# Mutating an antibody Fv against a bacterial HMA domain

The target is an HMA domain-containing protein from Pseudomonadota, and the sequence used may be just one domain of it. The binding site was a charged helical surface and the loop following it.

Target sequence: MNIADIMLHVPADLSTKDRDNIERDIQGCDGVVSVHFSKVDAHLLEVAYDPQVVDSDTLRRHVAERGLAVSKIGL

The binder was an antibody Fv, starting from: VH: QVQLQESGPGLVAPSQSLSITCTVSGFSLTSKSVNWVRQPPGKGLEWLGMISYGGGEQYNSALKSRLSISKDNSKSQVFLKMNSLHTDDTARYYCARSDLLIMDYWGQGTTVTVSS VL: DIVLTQSPASLSASVGETVTITCRASGNVGSDLAWYQQKQGKSPQLLVYYGSRLQDGVPSRFSGSGSGTQYSLKINSLQPDDFGSYYCQHSYTWSSTFGGGTKLEIK

The predicted pose of the binder on its target:
């Protein structure tokens, strides 16, 4: 299993409930190893994943589909 | 089978508000997002905004101050409201379902004419 | 906002020819680019999504390609039913935008 990382830039003003829901939903995607919001920057969602199963574009689309402004940082 | 159908007022006076309803079937508004797109006569497509399955909203930045999108999941209806109409808002208005940001099913559209 | 520039704006071609329509983005759209066909008097219909994936039911003579800021739609062996308008569209940033369109007319 290969592991890659991506940072997603999200709105900083999400509620605790919204953050928990996003983490749960992304964790449920095939190929996701871990997901968490950054403790140091409220704009950042950190995702570790298996790139043979899912790609970073698909992960971005899942978050953006909630009606959020989402972009990739890095990859 | 997935279907979307727009229903609007047809003719509206300038400075008034436009309200259009998109009635959907064959999918749940809690599972897919709906977009609004318009097309002035003889011109191209212009994205207006969307409402997500979870209720999040995004709008075309040039029109944002005049637009609102809402929905009633239990009635399978999505609503577009546009305020302060002017003749340039004359267009065919479409709703379209999206799944992972792809507009895969479109309504037939409804024509709105803004004229005195 | 990312602006999409389609070219050409209009194109005349004969049945059986191969044509290519291009879409240039002012910024990287991450392959979140789709192509739509609109026949006269009809609603738009999805042809290609995510840059190169063909929607179910679309003939294989249609193909999409490109990445980053440059994308193309190719139509091999034009049929009479292929004439109409074509639009590219992205959904990478805060909002979706359409290209200006390409009108494909019979020669």
């Amino acid at each position: 299993m290969n592991i890659a990382d991506i940072m997603l830039h999200v709105p900083a003003d999400l509620s605790t409930k919204d953050r928990d829901n996003i983490e749960r939903d992304i964790q449920g995607c095939d190929g996701v190893v871990s997901v968490h919001f950054s403790k140091v920057d409220a704009h950042l969602l950190e995702v570790a994943y298996d790139p043979q199963v899912v790609d970073s574009d698909t992960l971005r689309r899942h978050v953006a589909e909630r009606g959020l402004a989402v972009s990739k940082i890095g990859l | 089978q997935v279907q979307l159908q727009e229903s609007g007022p047809g003719l509206v006076a300038p400075s008034q508000s436009l309200s259009i309803t998109c009635t959907v079937s064959g999918f749940s508004l809690t599972s897919k997002s709906v977009n609004w797109v318009r097309q002035p006569p003889g011109k191209g497509l212009e994205w207006l905004g969307m409402i997500s399955y979870g209720g999040g909203e995004q709008y075309n930045s040039a029109l944002k101050s005049r637009l609102s999108i809402s929905k009633d999941n239990s009635k399978s209806q999505v609503f577009l409201k546009m305020n302060s109409l002017h003749t340039d808002d004359t267009a065919r208005y479409y709703c379209a379902r999206s799944d992972l940001l792809i507009m895969d099913y479109w309504g037939q559209g409804t024509t709105v004419t803004v004229s005195s | 906002d990312i602006v999409l520039t389609q070219s050409p704006a209009s194109l005349s071609a004969s049945v059986g020819e191969t044509v290519t329509i291009t879409c240039r983005a002012s910024g990287n759209v991450g392959s979140d680019l789709a192509w739509y066909q609109q026949k006269q008097g009809k609603s738009p219909q999805l042809l290609v999504y995510y840059g190169s994936r063909l929607q179910d039911g679309v003939p294989s003579r249609f193909s999409g390609s490109g990445s980053g800021t440059q994308y193309s739609l190719k139509i091999n062996s034009l049929q009479p039913d292929d004439f109409g308008s074509y639009y590219c569209q992205h959904s990478y940033t805060w909002s979706s935008t359409f290209g200006g369109g390409t009108k494909l007319e019979i020669k």

All structures and binding outcomes here were computed, and none was measured. H: and L: mark the antibody's heavy and light chains, while unprefixed residues belong to the target. Numbering is sequential along each chain.

At the start, CDR-H2 lay against Glu65, Arg66 and Gly67, and the leucines of CDR-H3 covered the helix from Arg61 to Glu65. The light chain engaged Arg60 and Arg61, with L:Asp32 forming salt bridges to both. Each candidate was made from, and compared with, the best design so far, called the parent sequence.

## H:Leu101Pro + L:Gly30Leu

This candidate ranked far lower and could not be placed reliably on the target. H:Leu101 in CDR-H3 had rested against Arg61, Ala64 and Glu65, while L:Gly30 in CDR-L1 only grazed Asp57 and Arg61. Proline restricts the backbone and removes its NH, and leucine adds bulk where glycine had no side chain. Either could have disturbed its loop.

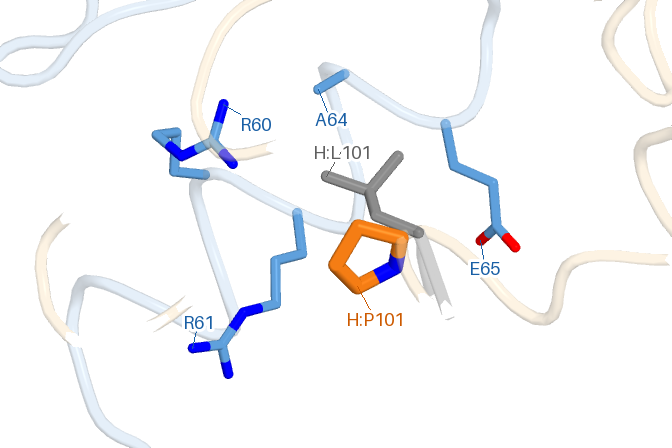
H:Leu101Pro overlaid on the earlier pose near Arg60, Arg61, Ala64 and Glu65, with the old side chain gray, the new one orange and target residues blue. Dashes in these pictures mark polar contacts in a single prediction; only those that persist from model to model count as bonds in the text.

## L:Ser31Gly + L:Tyr50Phe

Predicted affinity fell sharply, and the binding mode became uncertain. L:Ser31 in CDR-L1 had brushed Arg61, and the ring of L:Tyr50 in CDR-L2 had leaned on the same arginine. The pair removed hydroxyl groups beside a charged side chain and may also have loosened CDR-L1, though the two effects could not be separated.

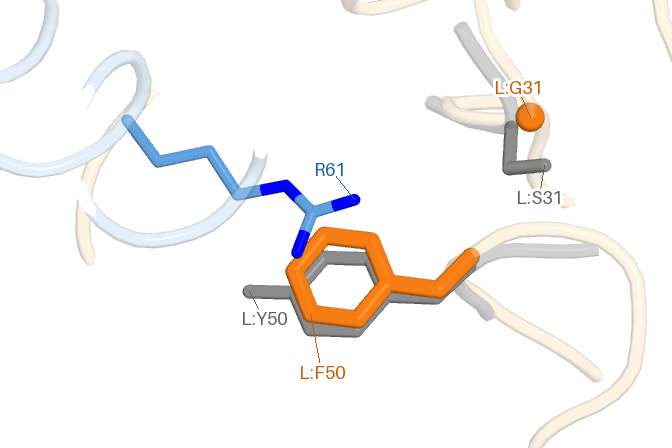
L:Tyr50Phe and L:Ser31Gly overlaid on the earlier pose beside Arg61.

## H:Leu100Gly + L:Tyr50Leu

The pair ranked far below the parent sequence, with no dependable complex to inspect. H:Leu100 in CDR-H3 had covered Arg61, His62 and Glu65, with a backbone hydrogen bond to Glu65. Glycine removed that side chain, while leucine at L:50 took away the flat ring against Arg61. Together they probably left too little surface fitted around the arginine.

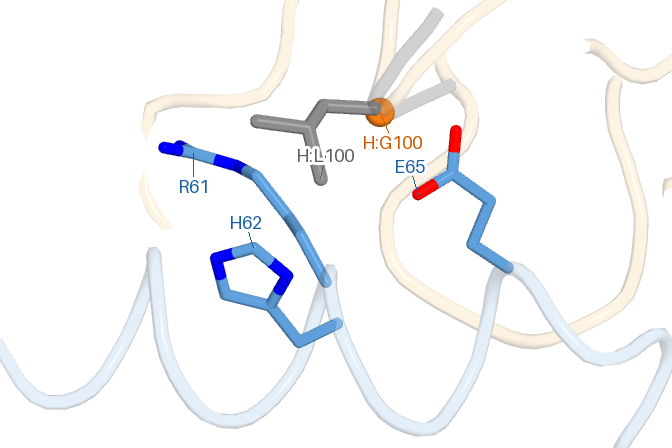
H:Leu100Gly overlaid on the earlier pose near Arg61, His62 and Glu65.

## H:Tyr53Asp + H:Leu101Trp

A large fall in predicted affinity followed, and the model settled on no trustworthy orientation. H:Tyr53 in CDR-H2 had lain along Glu65 and Arg66, so aspartate there both removed a ring and risked repelling Glu65. Tryptophan may also have been too large for the space H:Leu101 filled against the helix.

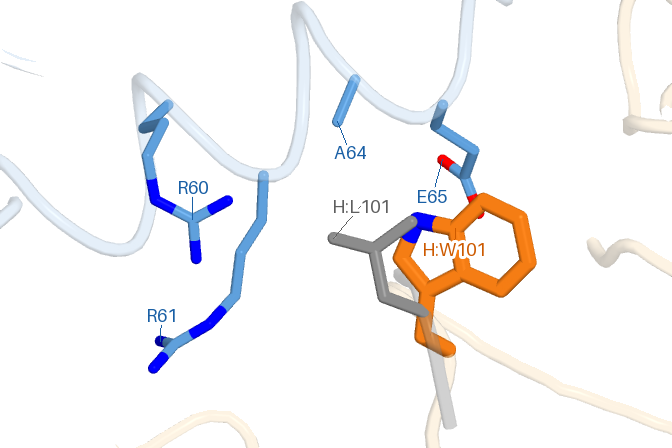
H:Leu101Trp with Arg60, Arg61, Ala64 and Glu65.

## H:Glu57Lys

This mutation ranked higher and was carried forward. The CDR-H2 position made only glancing contact with Gly67, both before and after, so direct contacts did not explain the gain. Reversing the charge may have suited the target's acidic residues at longer range, or steadied the loop.

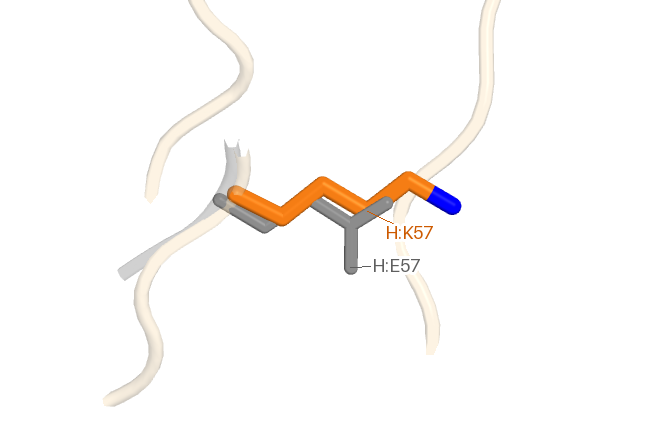
H:Glu57Lys, with no target residue near enough to draw.

## H:Ser33Asn

Predicted affinity dropped steeply, and no reliable docking emerged. H:Ser33 in CDR-H1 had just reached Glu65. Asparagine is also polar but larger, and it prefers different hydrogen-bond geometry. A light contact evidently did not guarantee spare room.

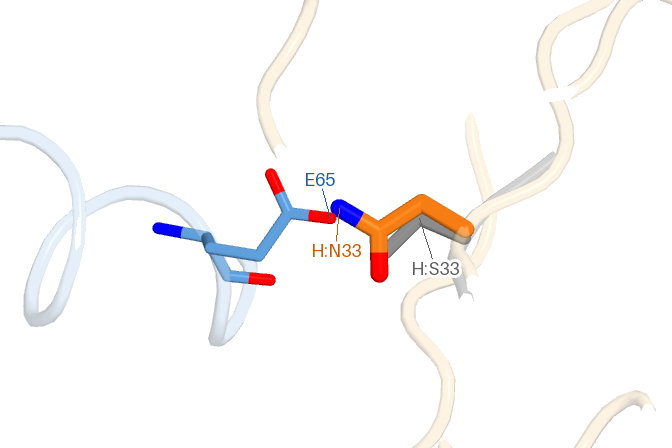
H:Ser33Asn overlaid on the earlier pose beside Glu65.

## H:Gly54Pro + L:Ser91Thr

Predicted affinity rose, and both mutations entered the parent sequence. H:Gly54 in CDR-H2 had made no lasting target contact, whereas proline sat against Arg66 and may have stiffened the loop. In CDR-L3, L:Thr91 kept the backbone hydrogen bond that serine had made to Arg60. The gain came even though L:Ser31 lost hydrogen bonds it had been making to Asp57 and Arg61. The proline contact was the visible addition, but neither mutation was tested alone.

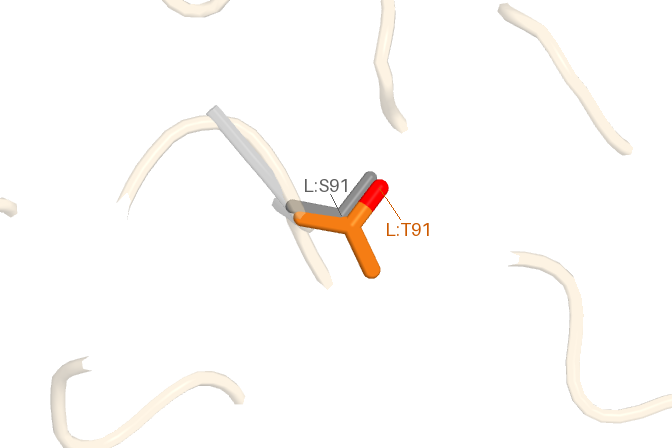
L:Ser91Thr, with no target residue within drawing range.

## H:Pro54Met + L:Ser31Arg

This combination ranked lower. L:Arg31 replaced a faint Arg61 contact with salt bridges to Asp55 and Asp57, and L:Trp94 gained contact with Ala64. H:Met54 still touched Arg66, but neighbouring H:Tyr53 lost a hydrogen bond to it. Exposed salt bridges often yield little because the charges must shed water, and these may not have offset a more flexible CDR-H2.

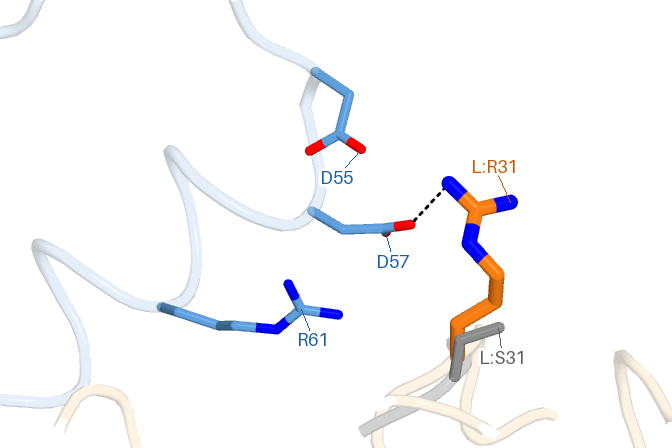
L:Ser31Arg with Asp55, Asp57 and Arg61.

## H:Pro54Val + L:Tyr50Arg

Here predicted affinity fell. H:Val54 preserved the Arg66 contact, though without proline's backbone restraint. L:Arg50 still lay against Arg61 but now brought a positive charge next to it. Repulsion was a plausible cost, with the loss of proline another.

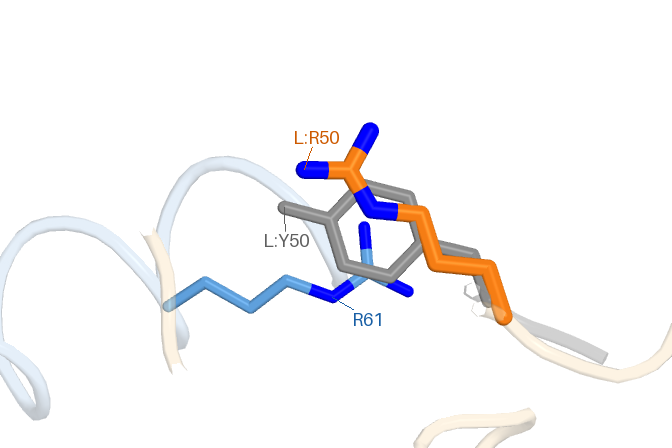
L:Tyr50Arg beside Arg61.

## H:Met50Leu + L:Tyr50Lys

The candidate ranked much lower and lacked a well-defined binding mode. H:Met50 in CDR-H2 had fitted against Gly67, where the target's backbone is exposed, and branched leucine may have matched it less well. Lysine at L:50 again exchanged the ring beside Arg61 for a positive charge. Either change could have been responsible.

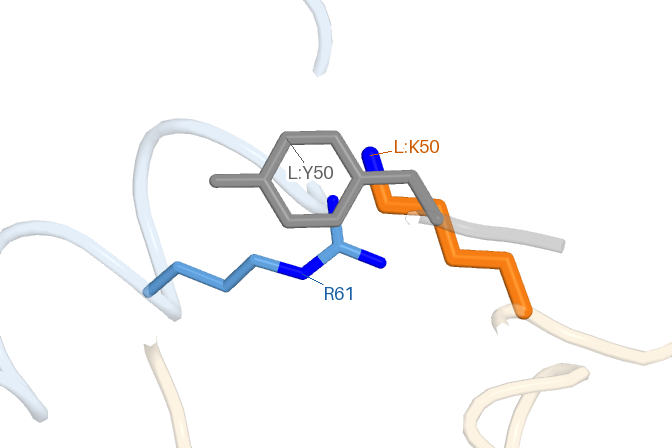
L:Tyr50Lys beside Arg61.

## H:Ser52His

On its own, this mutation lowered predicted affinity greatly. H:Ser52 in CDR-H2 had nestled against Arg66 and hydrogen-bonded to its backbone. Histidine bonded to the Glu65 backbone instead and touched Arg66 and Gly67. H:Met50 lost Gly67, and the backbone hydrogen bonds from H:Leu101 to Glu65 and from L:Thr91 to Arg60 disappeared. Losses across both chains suggested that the larger ring had shifted the whole interface.

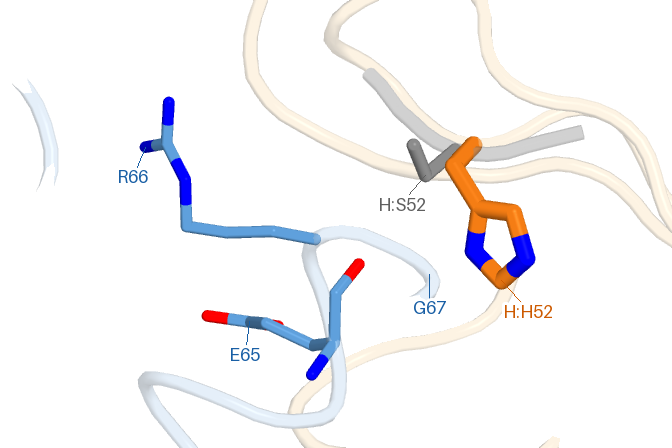
H:Ser52His with Glu65, Arg66 and Gly67.

## H:Pro54Tyr + H:Leu100Gln

These mutations ranked far lower. H:Tyr54 stayed against Arg66 and hydrogen-bonded to it and to Asn21, while H:Tyr53 lost its own bond to Arg66. H:Gln100 kept the backbone bond to Glu65 but traded leucine's close fit on Arg61 and His62 for a hydrogen bond to His62. L:Ser31 also bonded to Asp57 and Arg61, and L:Tyr92 to the Lys72 backbone. All these polar contacts apparently failed to repay the loss of nonpolar burial, loop rigidity or both.

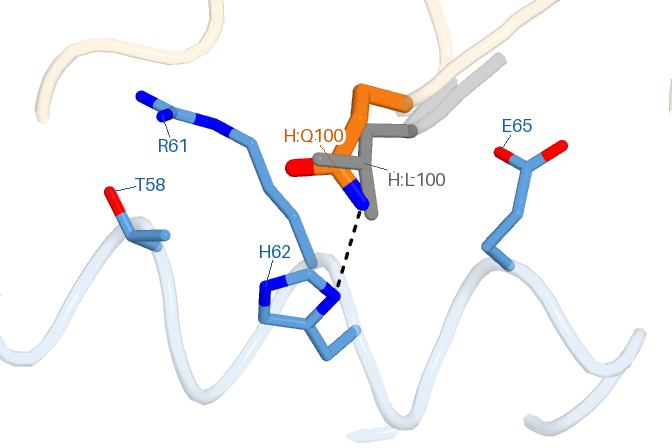
H:Leu100Gln with Thr58, Arg61, His62 and Glu65.

## H:Ser52Ile + H:Asp99Glu

Predicted affinity fell a long way, leaving the complex poorly defined. Isoleucine at H:52 could not make serine's side-chain hydrogen bond to the Arg66 backbone and, like histidine, added bulk. H:Asp99 in CDR-H3 already sat near the equally negative Glu65, and the longer glutamate may have brought the charges closer.

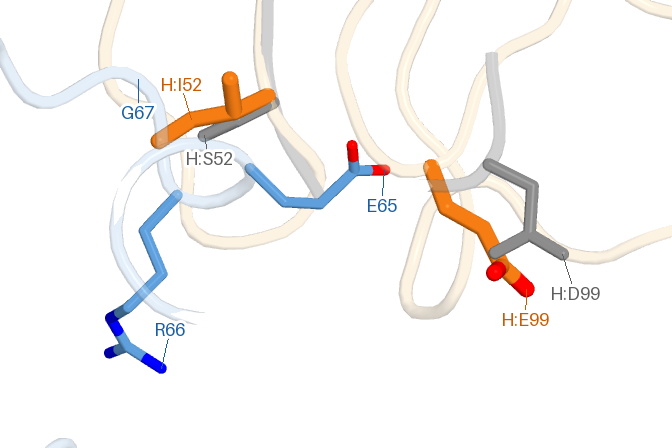
H:Ser52Ile and H:Asp99Glu overlaid on the earlier pose near Glu65, Arg66 and Gly67.

## L:Tyr92Glu

This candidate ranked far beneath the parent sequence. L:Tyr92 in CDR-L3 had lain against Arg60 and hydrogen-bonded to it through its backbone. Glutamate hardly reached the arginine and formed no salt bridge. L:Thr91 lost its backbone bond to Arg60 too, H:Leu101 slipped off Glu65, and H:Asp99 no longer sat near that glutamate. The aromatic residue probably helped position the CDR-L3 backbone, something an opposite charge could not replace.

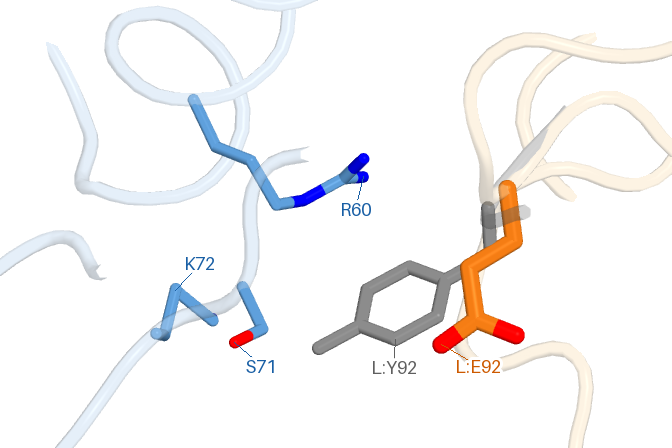
L:Tyr92Glu with Arg60, Ser71 and Lys72.

## H:Gly56Leu

The result was a fall in predicted affinity. H:Gly56 in CDR-H2 had skimmed Arg66, whereas leucine reached Gly67 and Leu68. In exchange, H:Leu101 lost contact with Glu65, L:Thr91 lost its bond to Arg60, and L:Trp94 lost one to the Leu68 backbone. The added bulk seemed to gain local contact by unseating other loops.

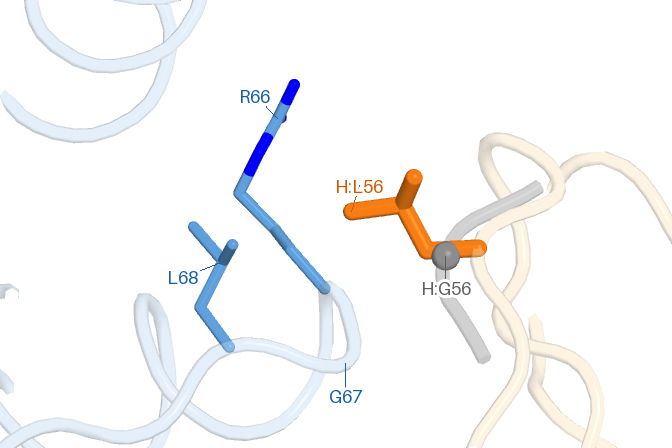
H:Gly56Leu with Arg66, Gly67 and Leu68.

## H:Met103Leu + L:Ser95Pro

The pair ranked higher and became the new parent sequence. Neither H:103 in CDR-H3 nor L:95 in CDR-L3 held a persistent target contact before or after. Elsewhere, hydrogen bonds appeared from H:Tyr53 to Asp25, H:Ser98 to Glu65 and L:Ser31 to Asp57, and H:Asp99 was no longer close to Glu65. H:Leu100 gave up its backbone bond to Glu65, and L:Trp94 its contact with Ala69. One or both mutations probably acted by reshaping the loops from behind.

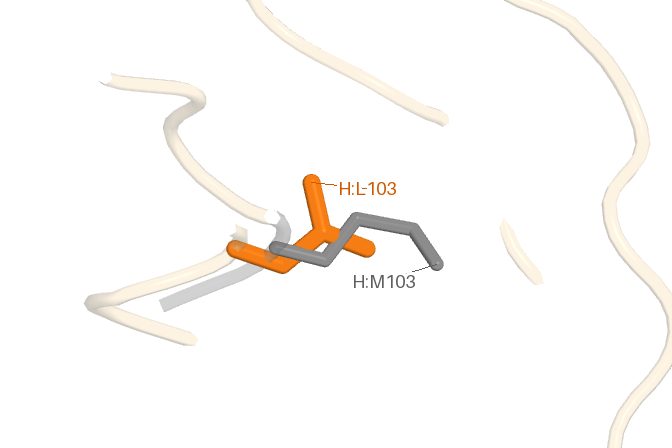
H:Met103Leu, with no target residue close enough to show.

## L:Ser52Asn + L:Tyr92Phe

Predicted affinity stayed about level, so the parent sequence was kept. L:52 in CDR-L2 remained away from the target. L:Phe92 retained the backbone hydrogen bond to Arg60, although it no longer lay closely against that residue. Set beside the glutamate result, this suggested that an aromatic residue supporting the backbone bond mattered more than the tyrosine hydroxyl.

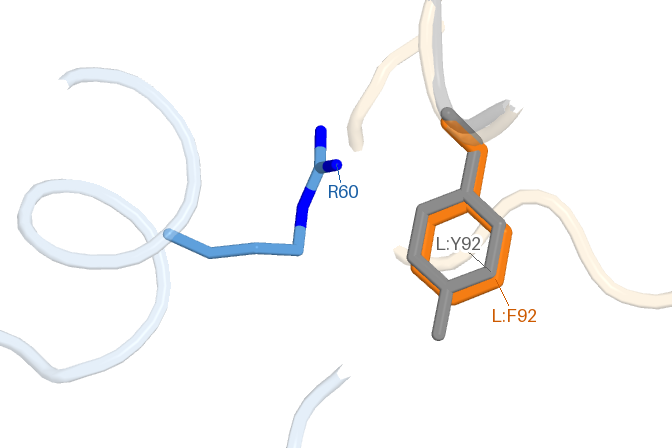
L:Tyr92Phe beside Arg60.

## L:Tyr50Phe

Tested alone, this mutation ranked lower. Phenylalanine still rested on Arg61, but H:Ser33, H:Ser98 and the H:Leu101 backbone all lost hydrogen bonds to Glu65. H:Leu100 regained its backbone bond, and H:Asp99 returned to the neighbourhood of Glu65. The hydroxyl had no evident target partner, so it may have helped indirectly by holding CDR-H3 in place. Its loss could also have contributed to the earlier drop with L:Ser31Gly.

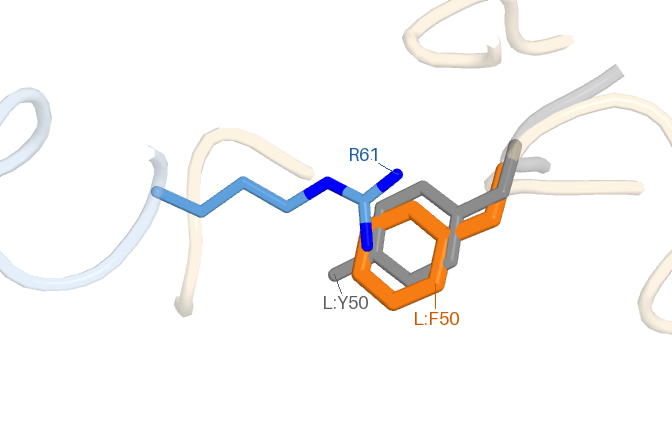
L:Tyr50Phe beside Arg61.

## The best design

The best design carried H:Gly54Pro + H:Glu57Lys + H:Met103Leu + L:Ser91Thr + L:Ser95Pro. It ranked far higher than the start, and its interface was predicted with confidence.

Final sequence: VH: QVQLQESGPGLVAPSQSLSITCTVSGFSLTSKSVNWVRQPPGKGLEWLGMISYPGGKQYNSALKSRLSISKDNSKSQVFLKMNSLHTDDTARYYCARSDLLILDYWGQGTTVTVSS VL: DIVLTQSPASLSASVGETVTITCRASGNVGSDLAWYQQKQGKSPQLLVYYGSRLQDGVPSRFSGSGSGTQYSLKINSLQPDDFGSYYCQHTYTWPSTFGGGTKLEIK

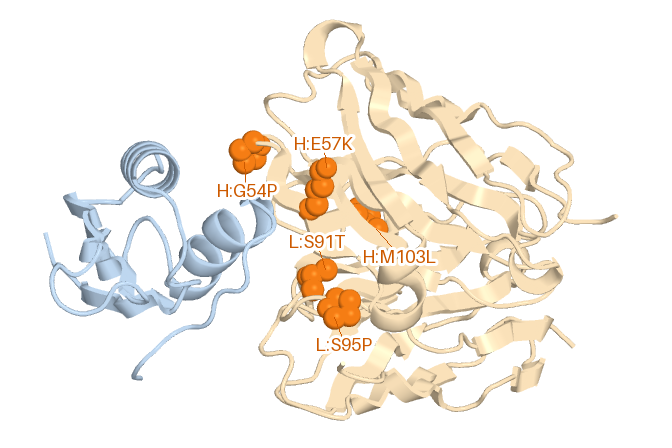
The final complex, with the target pale blue, the binder pale orange and side chains that differ from the start as orange spheres.

## What the predictions favor against this target

Around Arg60 and Arg61, the predictions favored a mix of charge, rings and backbone bonds. L:Asp32, which was never varied, paired with both arginines. L:50 did best as tyrosine, and L:92 as either tyrosine or phenylalanine, with the backbones of L:91 and L:92 bonding to Arg60. The leucines at H:100 and H:101 covered the helix, and every candidate replacing one ranked far lower, though always alongside another mutation.

Glu65 was best served by small hydrogen-bond donors, H:Ser33 and H:Ser98, along with the H:Leu101 backbone and with H:Asp99 kept at a distance. The stretch from Arg66 to Leu68 favored a compact CDR-H2, with serine at H:52, tyrosine at H:53, proline at H:54 and glycine at H:56. H:Met50 and H:Gln58 met Gly67, and L:Trp94 bonded to the Leu68 backbone. Just outside the contact surface, the predictions favored lysine at H:57 and the pairing of H:Leu103 with L:Pro95.

They disfavored added bulk at H:33, H:52 and H:56, glutamate at L:92 and, less certainly, positive charge at L:50. New salt bridges or hydrogen bonds did not ensure higher predicted affinity, and the candidates that advanced left the main contact side chains in place while changing their neighbours.